Scientist: The target is a DUF2158 domain-containing protein from Burkholderiales: MSKNAYIHSKVVYREGDGPNIIIPKGPCEIEETAQDVTISWADGDTHGATAIPISDFKRYVASKAIEILEPKPA

The starting binder is a nanobody, numbered sequentially along its chain: QVQLVESGGGSVQAGGSLRLSCAASGTLSGIQVMGWFRQAPGKEREGVAALRTRGTMTYYADSVKGRFTVSLDNAKNTVYLQMNSLKPEDTALYYCAAGRIRRGYRNPFDFPDYWGQGTQVTVSA

Folding the sequences together gives this model.
């Protein structure tokens, strides 16, 4: 299920020895899958989407780099 | 396992509009992104517009922003591309694509696992 989130400080993810994937500060949408959390953003000139392991996502939430936003009541 | 069938292509004069449709069928549970690519003769295929199937994010190539709109009808599993203010440089074979977001990629157009057969769009001056 998709949820709204906010990136408070730049998130950097690296798969193996590949390049750093940079997730910029700002609003984003997240979707949990069996093994990953996918993160999507469209913010000015920085557009993108990537997947990170659920464990990495949990660390970013615990460190408050990523904030999961609750829907507002109607 | 996923079939994509495009329709809605055709010929139109510059400034006109067309709406492309792509009906998806098969095993759709792993599909996270759907969208449109195009390929003009002698050019590489390029991403045009894409959307997250379980969210609100949409992505557009700079060349089509403000003119094209991608949308999804979840009930019909059909993605649309509304193309307005068409220009001759929009002439291309347009392909529907579907897929998933992977680790180690950041480009919103790096998703395709499945492709349609394509539908021709021709814009005359």
């Amino acid at each position: 299920m998709s949820k709204n989130a906010y990136i408070h400080s730049k998130v950097v993810y690296r798969e193996g020895d590949g390049p750093n994937i940079i997730i910029p500060k700002g609003p984003c949408e997240i979707e949990e899958t069996a093994q990953d959390v996918t993160i999507s953003w469209a913010d000015g000139d920085t557009h993108g989407a990537t997947a990170i392991p659920i464990s990495d996502f949990k660390r970013y939430v615990a460190s408050k780099a990523i904030e999961i936003l609750e829907p507002k009541p109607a | 396992q996923v079939q994509l069938v495009e329709s809605g292509g055709g010929s139109v004069q510059a400034g006109g509009s067309l709406r492309l449709s792509c009906a998806a069928s098969g095993t759709l549970s792993g599909i996270q992104v759907m969208g449109w690519f195009r390929q003009a003769p002698g050019k590489e295929r390029e991403g045009v517009a894409a959307l997250r199937t379980r969210g609100t994010m949409t992505y557009y190539a700079d060349s089509v922003k403000g003119r094209f709109t991608v949308s999804l009808d979840n009930a019909k599993n059909t993605v649309y591309l509304q193309m307005n203010s068409l220009k001759p440089e929009d002439t291309a074979l347009y392909y529907c694509a579907a897929g998933r977001i992977r680790r180690g990629y950041r480009n919103p157009f790096d998703f395709p696992d499945y492709w349609g057969q394509g539908t021709q769009v021709t814009v005359s001056a």

How does it sit?

Colleague: Its CDR2 loop lies against target E29, E31 and S40, while CDR3 hydrogen-bonds to the strand carrying target A49 to A51. All structures and binding effects here are computed and would need testing in the lab.

Scientist: What does R to I at position 52 do? That CDR2 arginine salt-bridges target E31 and hydrogen-bonds to T38 and S40.

Colleague: Predicted binding is stronger, making this the working design. Isoleucine only packs on target S40, but binder R54 and T56 gain contacts. A compact side chain may let the loop settle closer.

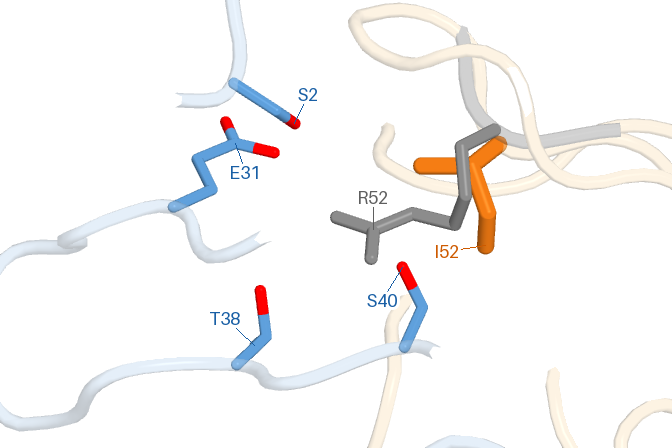
R to I at position 52 near target E31, T38 and S40, with the old side chain gray, the new orange and target residues blue. Here and below, any dashes link polar atoms that lie close in one sampled model; the text goes by what most predictions agree on, which may be fewer bonds.

Scientist: What about Q to L at position 32, M to L at 57 and I to L at 101? Q32 hydrogen-bonds to target T38, M57 packs against E29 and S40 to A42, and I101 against T38, A49 and T50.

Colleague: This variant is predicted to bind far worse, with no reliable placement. Leucine cannot make glutamine's hydrogen bond, though any of the mutations could contribute.

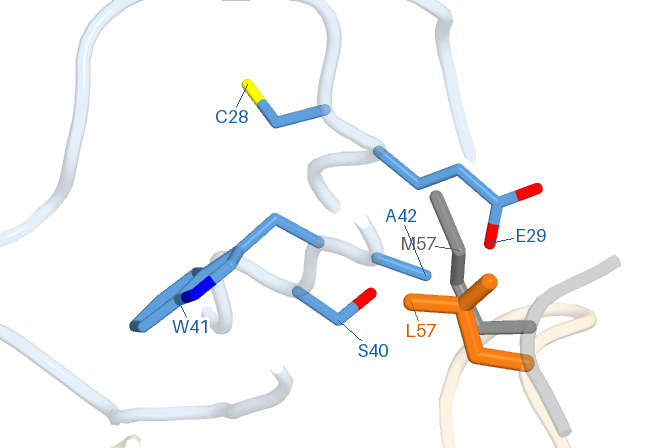
M to L at position 57 near target E29 and S40 to A42.

Scientist: And R to Q at position 106? This CDR3 arginine rests on target I21 and W41 and pairs with the A49 backbone.

Colleague: It is predicted to diminish binding. Glutamine keeps those contacts, so they don't explain the drop.

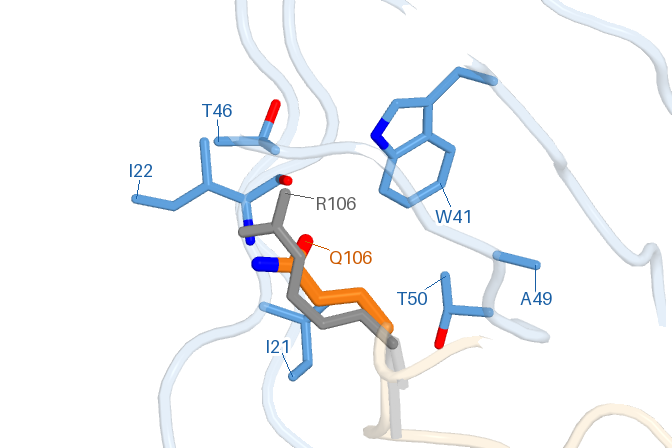
R to Q at position 106 near target I21, W41 and A49.

Scientist: G to K at position 104? The glycine grazes target E15, I21 and T50, among others.

Colleague: Predicted binding is much weaker, and the model finds no convincing pose. There may be no room for a long side chain, or the loop may need glycine's flexibility.

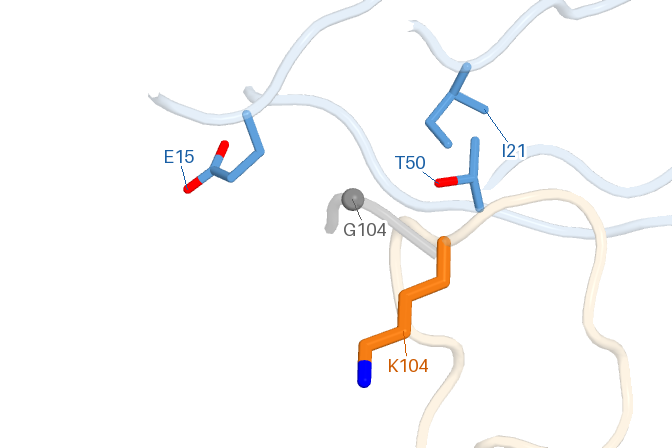
G to K at position 104, designs superimposed, near target E15, I21 and T50.

Scientist: Take T to S at position 56, R to Y at 106 and P to I at 108. T56 hydrogen-bonds to target E29, R106 contacts I21, W41 and A49, and P108 brushes H47.

Colleague: Together they are predicted to diminish binding greatly. Serine keeps its hydrogen bonds but loses packing, tyrosine leaves target I21 and W41, and isoleucine hardly reaches A49. Losing the backbone pairing at 106 may also hurt.

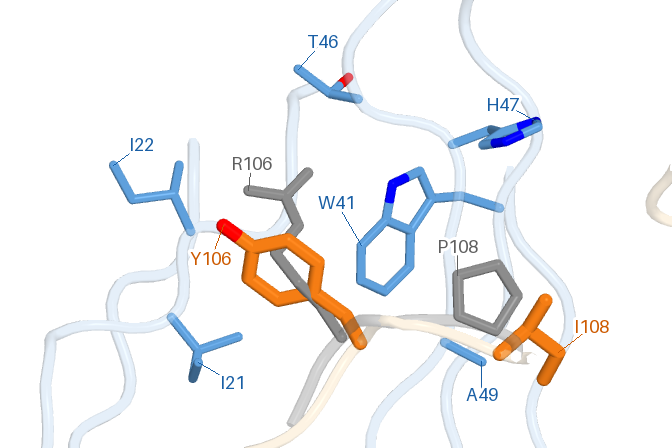
R to Y at position 106 and P to I at 108 near target I21, W41, H47 and A49.

Scientist: How about I to T at position 52, G to N at 55 and Y to E at 105? They respectively pack on target S40, skim S2 and E29, and bond through the backbone to T50.

Colleague: Predicted binding is far weaker, without a dependable pose. Added negative charge might be unwelcome on this acidic surface, but no mutation is isolated.

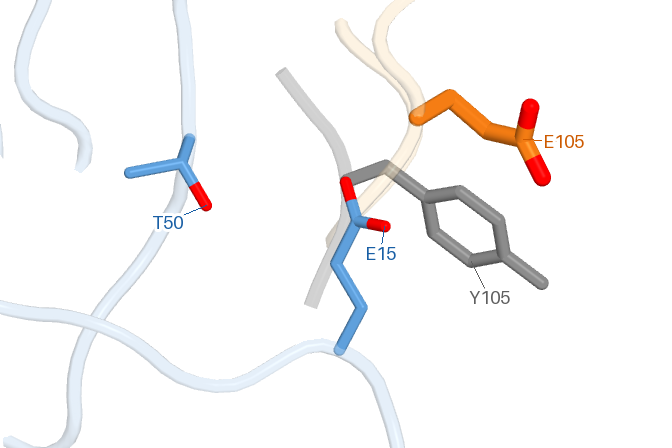
Y to E at position 105 near target E15 and T50.

Scientist: P to E at position 108, where proline just brushes target H47?

Colleague: Predicted binding is about unchanged, so proline stays. Glutamate hydrogen-bonds to target H47, but binder R106 loses its backbone bond to A49, perhaps cancelling the gain.

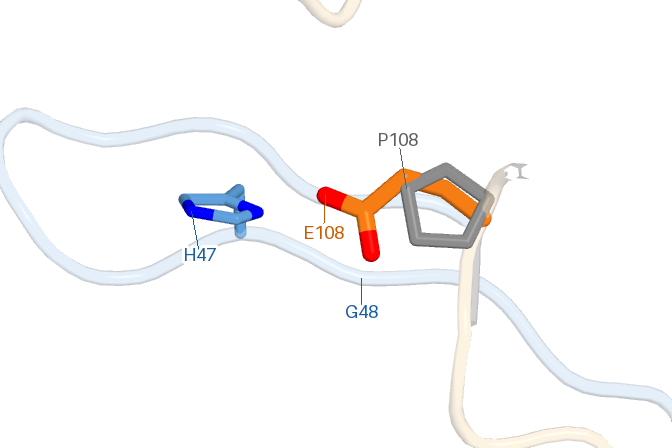
P to E at position 108 near target H47 and G48.

Scientist: And M to L at position 57 alone, against target E29 and S40 to A42?

Colleague: That is predicted to bind worse. Leucine touches the same residues, yet binder R106 loses its bond to target A49, a possible indirect cost.

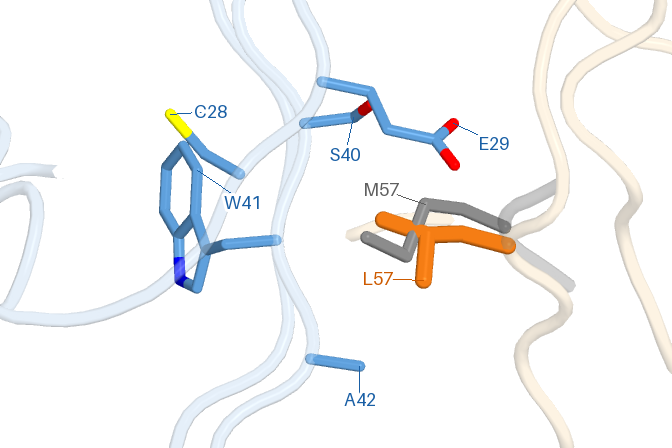
M to L at position 57 near target E29 and S40 to A42.

Scientist: Suppose M to L at position 57 accompanies R to Q at 106, changing both residues that touch target W41?

Colleague: The pair is predicted to boost binding and becomes the working design, although each alone does the opposite. Leucine keeps its packing, while glutamine leaves target W41 but holds I21 and A49. The contacts offer no clear reason for the reversal.

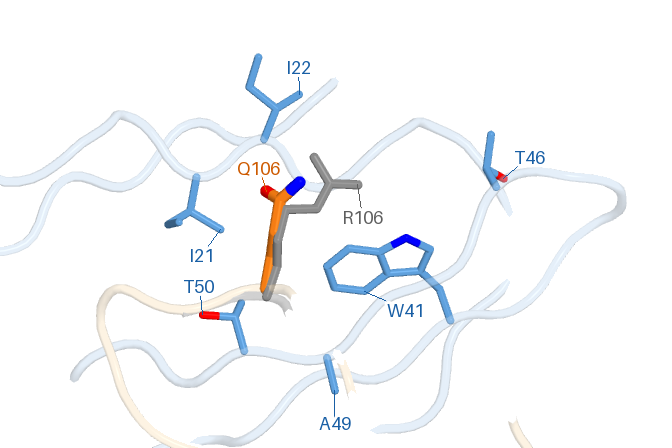
R to Q at position 106 near target I21, W41 and A49.

Scientist: What of I to T at position 52 with I to Y at 101? One isoleucine sits on target S40, the other on T38, A49 and T50.

Colleague: Predicted binding is much weaker. The nanobody docks differently, with threonine at target E29 and tyrosine at H47. The ring may be too bulky for the original site.

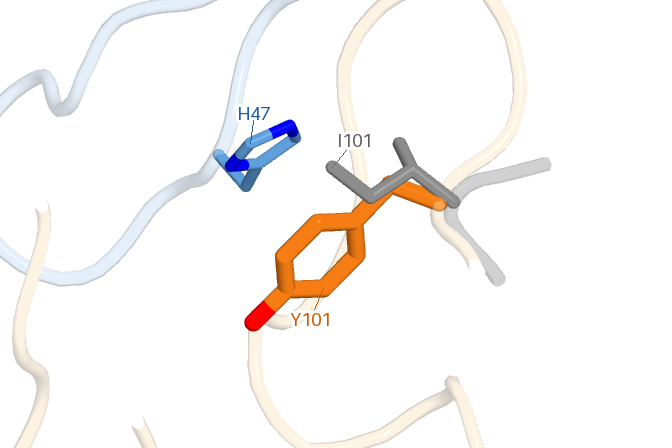
I to Y at position 101, designs superimposed, near target H47.

Scientist: Consider L to I at position 57, R to L at 103 and G to S at 104. L57 lies against target E29 and S40 to A42, R103 salt-bridges E15 and D36, and G104 grazes I21 and T50.

Colleague: The variant is predicted to bind far worse, and its placement is uncertain. Leucine cannot form those salt bridges, one plausible cause among several.

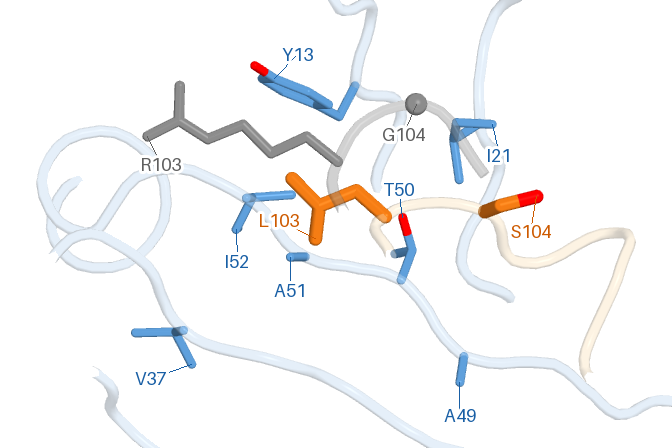
R to L at position 103 and G to S at 104, designs superimposed, near target Y13, I21 and A49 to I52.

Scientist: R to N at position 54 with I to Y at 101? R54 salt-bridges target E31 and contacts M1 and S2, while I101 covers T38, A49 and T50.

Colleague: These are predicted to diminish binding sharply, leaving no credible pose. Lost charge, added bulk or both could be responsible.

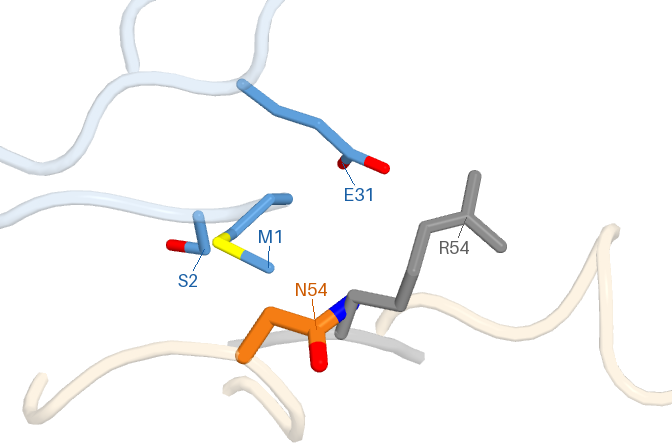
R to N at position 54 near target M1, S2 and E31.

Scientist: What about Y to R at position 105, P to E at 108 and P to Y at 112? Y105's backbone bonds to target T50, P108 packs on H47 and G48, and P112 has no lasting contact.

Colleague: Predicted binding is stronger, and all three enter the working design. Arginine keeps the backbone bond, glutamate hydrogen-bonds to target H47, and tyrosine makes no consistent contact. Binder F111 now packs on target A49, suggesting a reshaped loop, but the credit can't be divided.

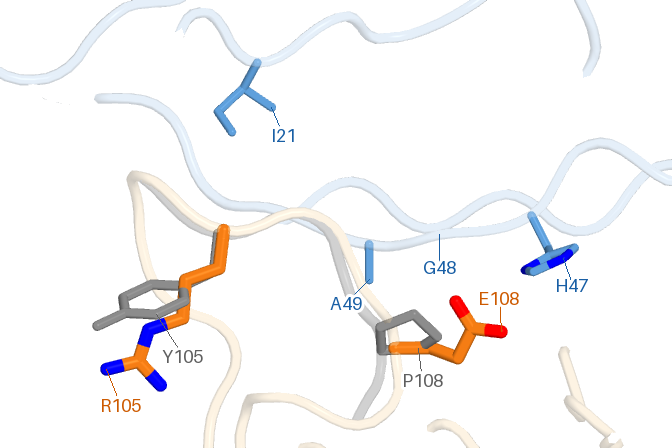
P to E at position 108 and Y to R at 105 near target I21 and H47 to A49.

Scientist: R to G at position 103 with Q to Y at 106? R103 bridges target E15 and D36, and Q106 contacts I21, I22 and A49.

Colleague: That variant is predicted to bind much worse. The pose shifts, glycine only skims the surface, and tyrosine pairs with target H47 instead of A49. Both residues probably help hold CDR3 in register.

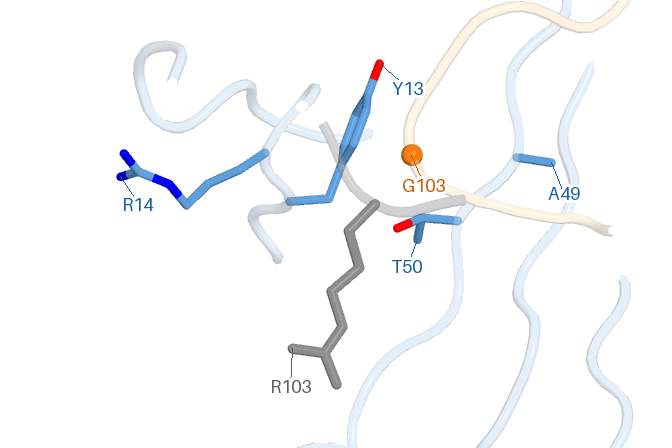
R to G at position 103, designs superimposed, near target Y13, R14, A49 and T50.

Scientist: And R to K at position 103? Besides its salt bridges, arginine packs on target Y13, A51 and P53.

Colleague: Even with the charge preserved, predicted binding is far weaker. Lysine keeps target E15 but loses D36 and Y13, and binder Q32 loses its bond to T38. Arginine's broad guanidinium group seems better able to span both acids.

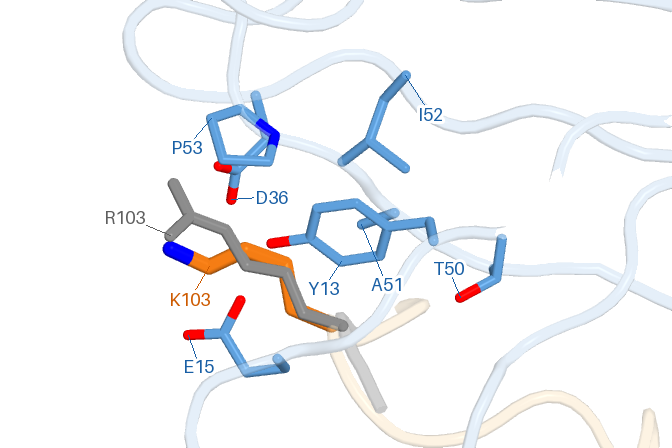
R to K at position 103 near target Y13, E15, D36 and P53.

Scientist: How about R to L at position 54, Y to W at 59 and G to P at 104? R54 holds target S2 and E31, Y59 hydrogen-bonds to the W41 and G48 backbones, and G104 lightly touches P19 and I21.

Colleague: They are predicted to diminish binding greatly. In a shifted pose, leucine loses steady contact, tryptophan bonds to target G44 instead, and proline packs on P19 and I21. Losing CDR2's polar anchors is a likely contributor.

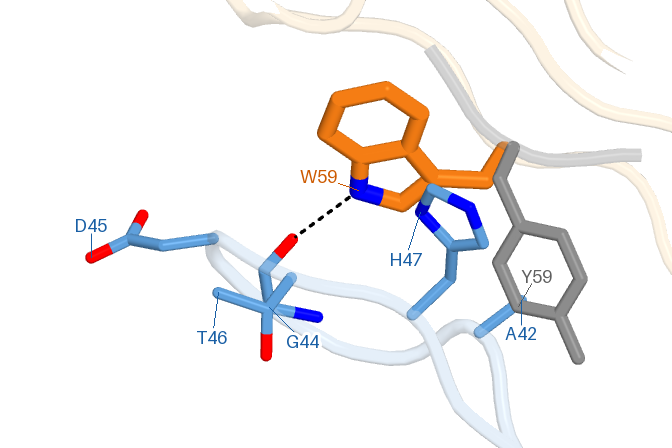
Y to W at position 59, designs superimposed, near target A42 and G44 to H47.

Scientist: Which design comes out best?

Colleague: The one carrying I52, L57, R105, Q106, E108 and Y112. It has a confidently modelled interface and is predicted to bind far better than the start: QVQLVESGGGSVQAGGSLRLSCAASGTLSGIQVMGWFRQAPGKEREGVAALITRGTLTYYADSVKGRFTVSLDNAKNTVYLQMNSLKPEDTALYYCAAGRIRRGRQNEFDFYDYWGQGTQVTVSA

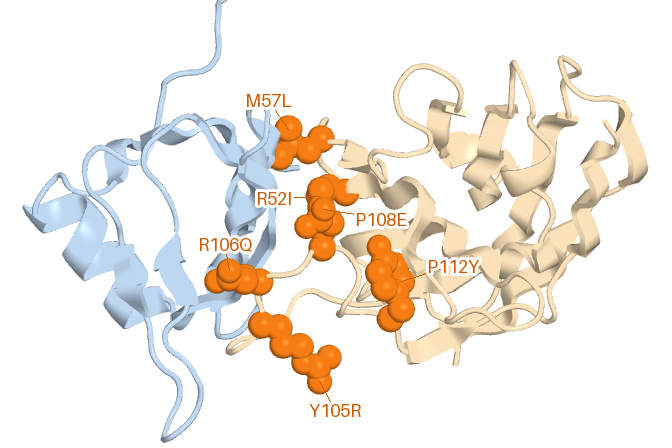
The final complex, with the target pale blue, the binder pale orange and changed side chains as orange spheres.

Scientist: So what does this target want?

Colleague: The predictions favor arginine at binder position 103, spanning target E15 and D36, and a CDR3 backbone paired with A49 to A51. They also favor compact hydrophobic residues: isoleucine at 52 against target S40, and leucine at 57 when glutamine occupies 106. R105, E108 and Y112 are favored as a set.

Binder Q32, R54, T56, Y59 and I101 look worth keeping for their contacts along target E29, E31, T38, W41 and T50, though they are only ever changed in combinations. The predictions argue against lysine at 103 or 104 and, less directly, against other side chains at 104 and tyrosine at 101 or 106.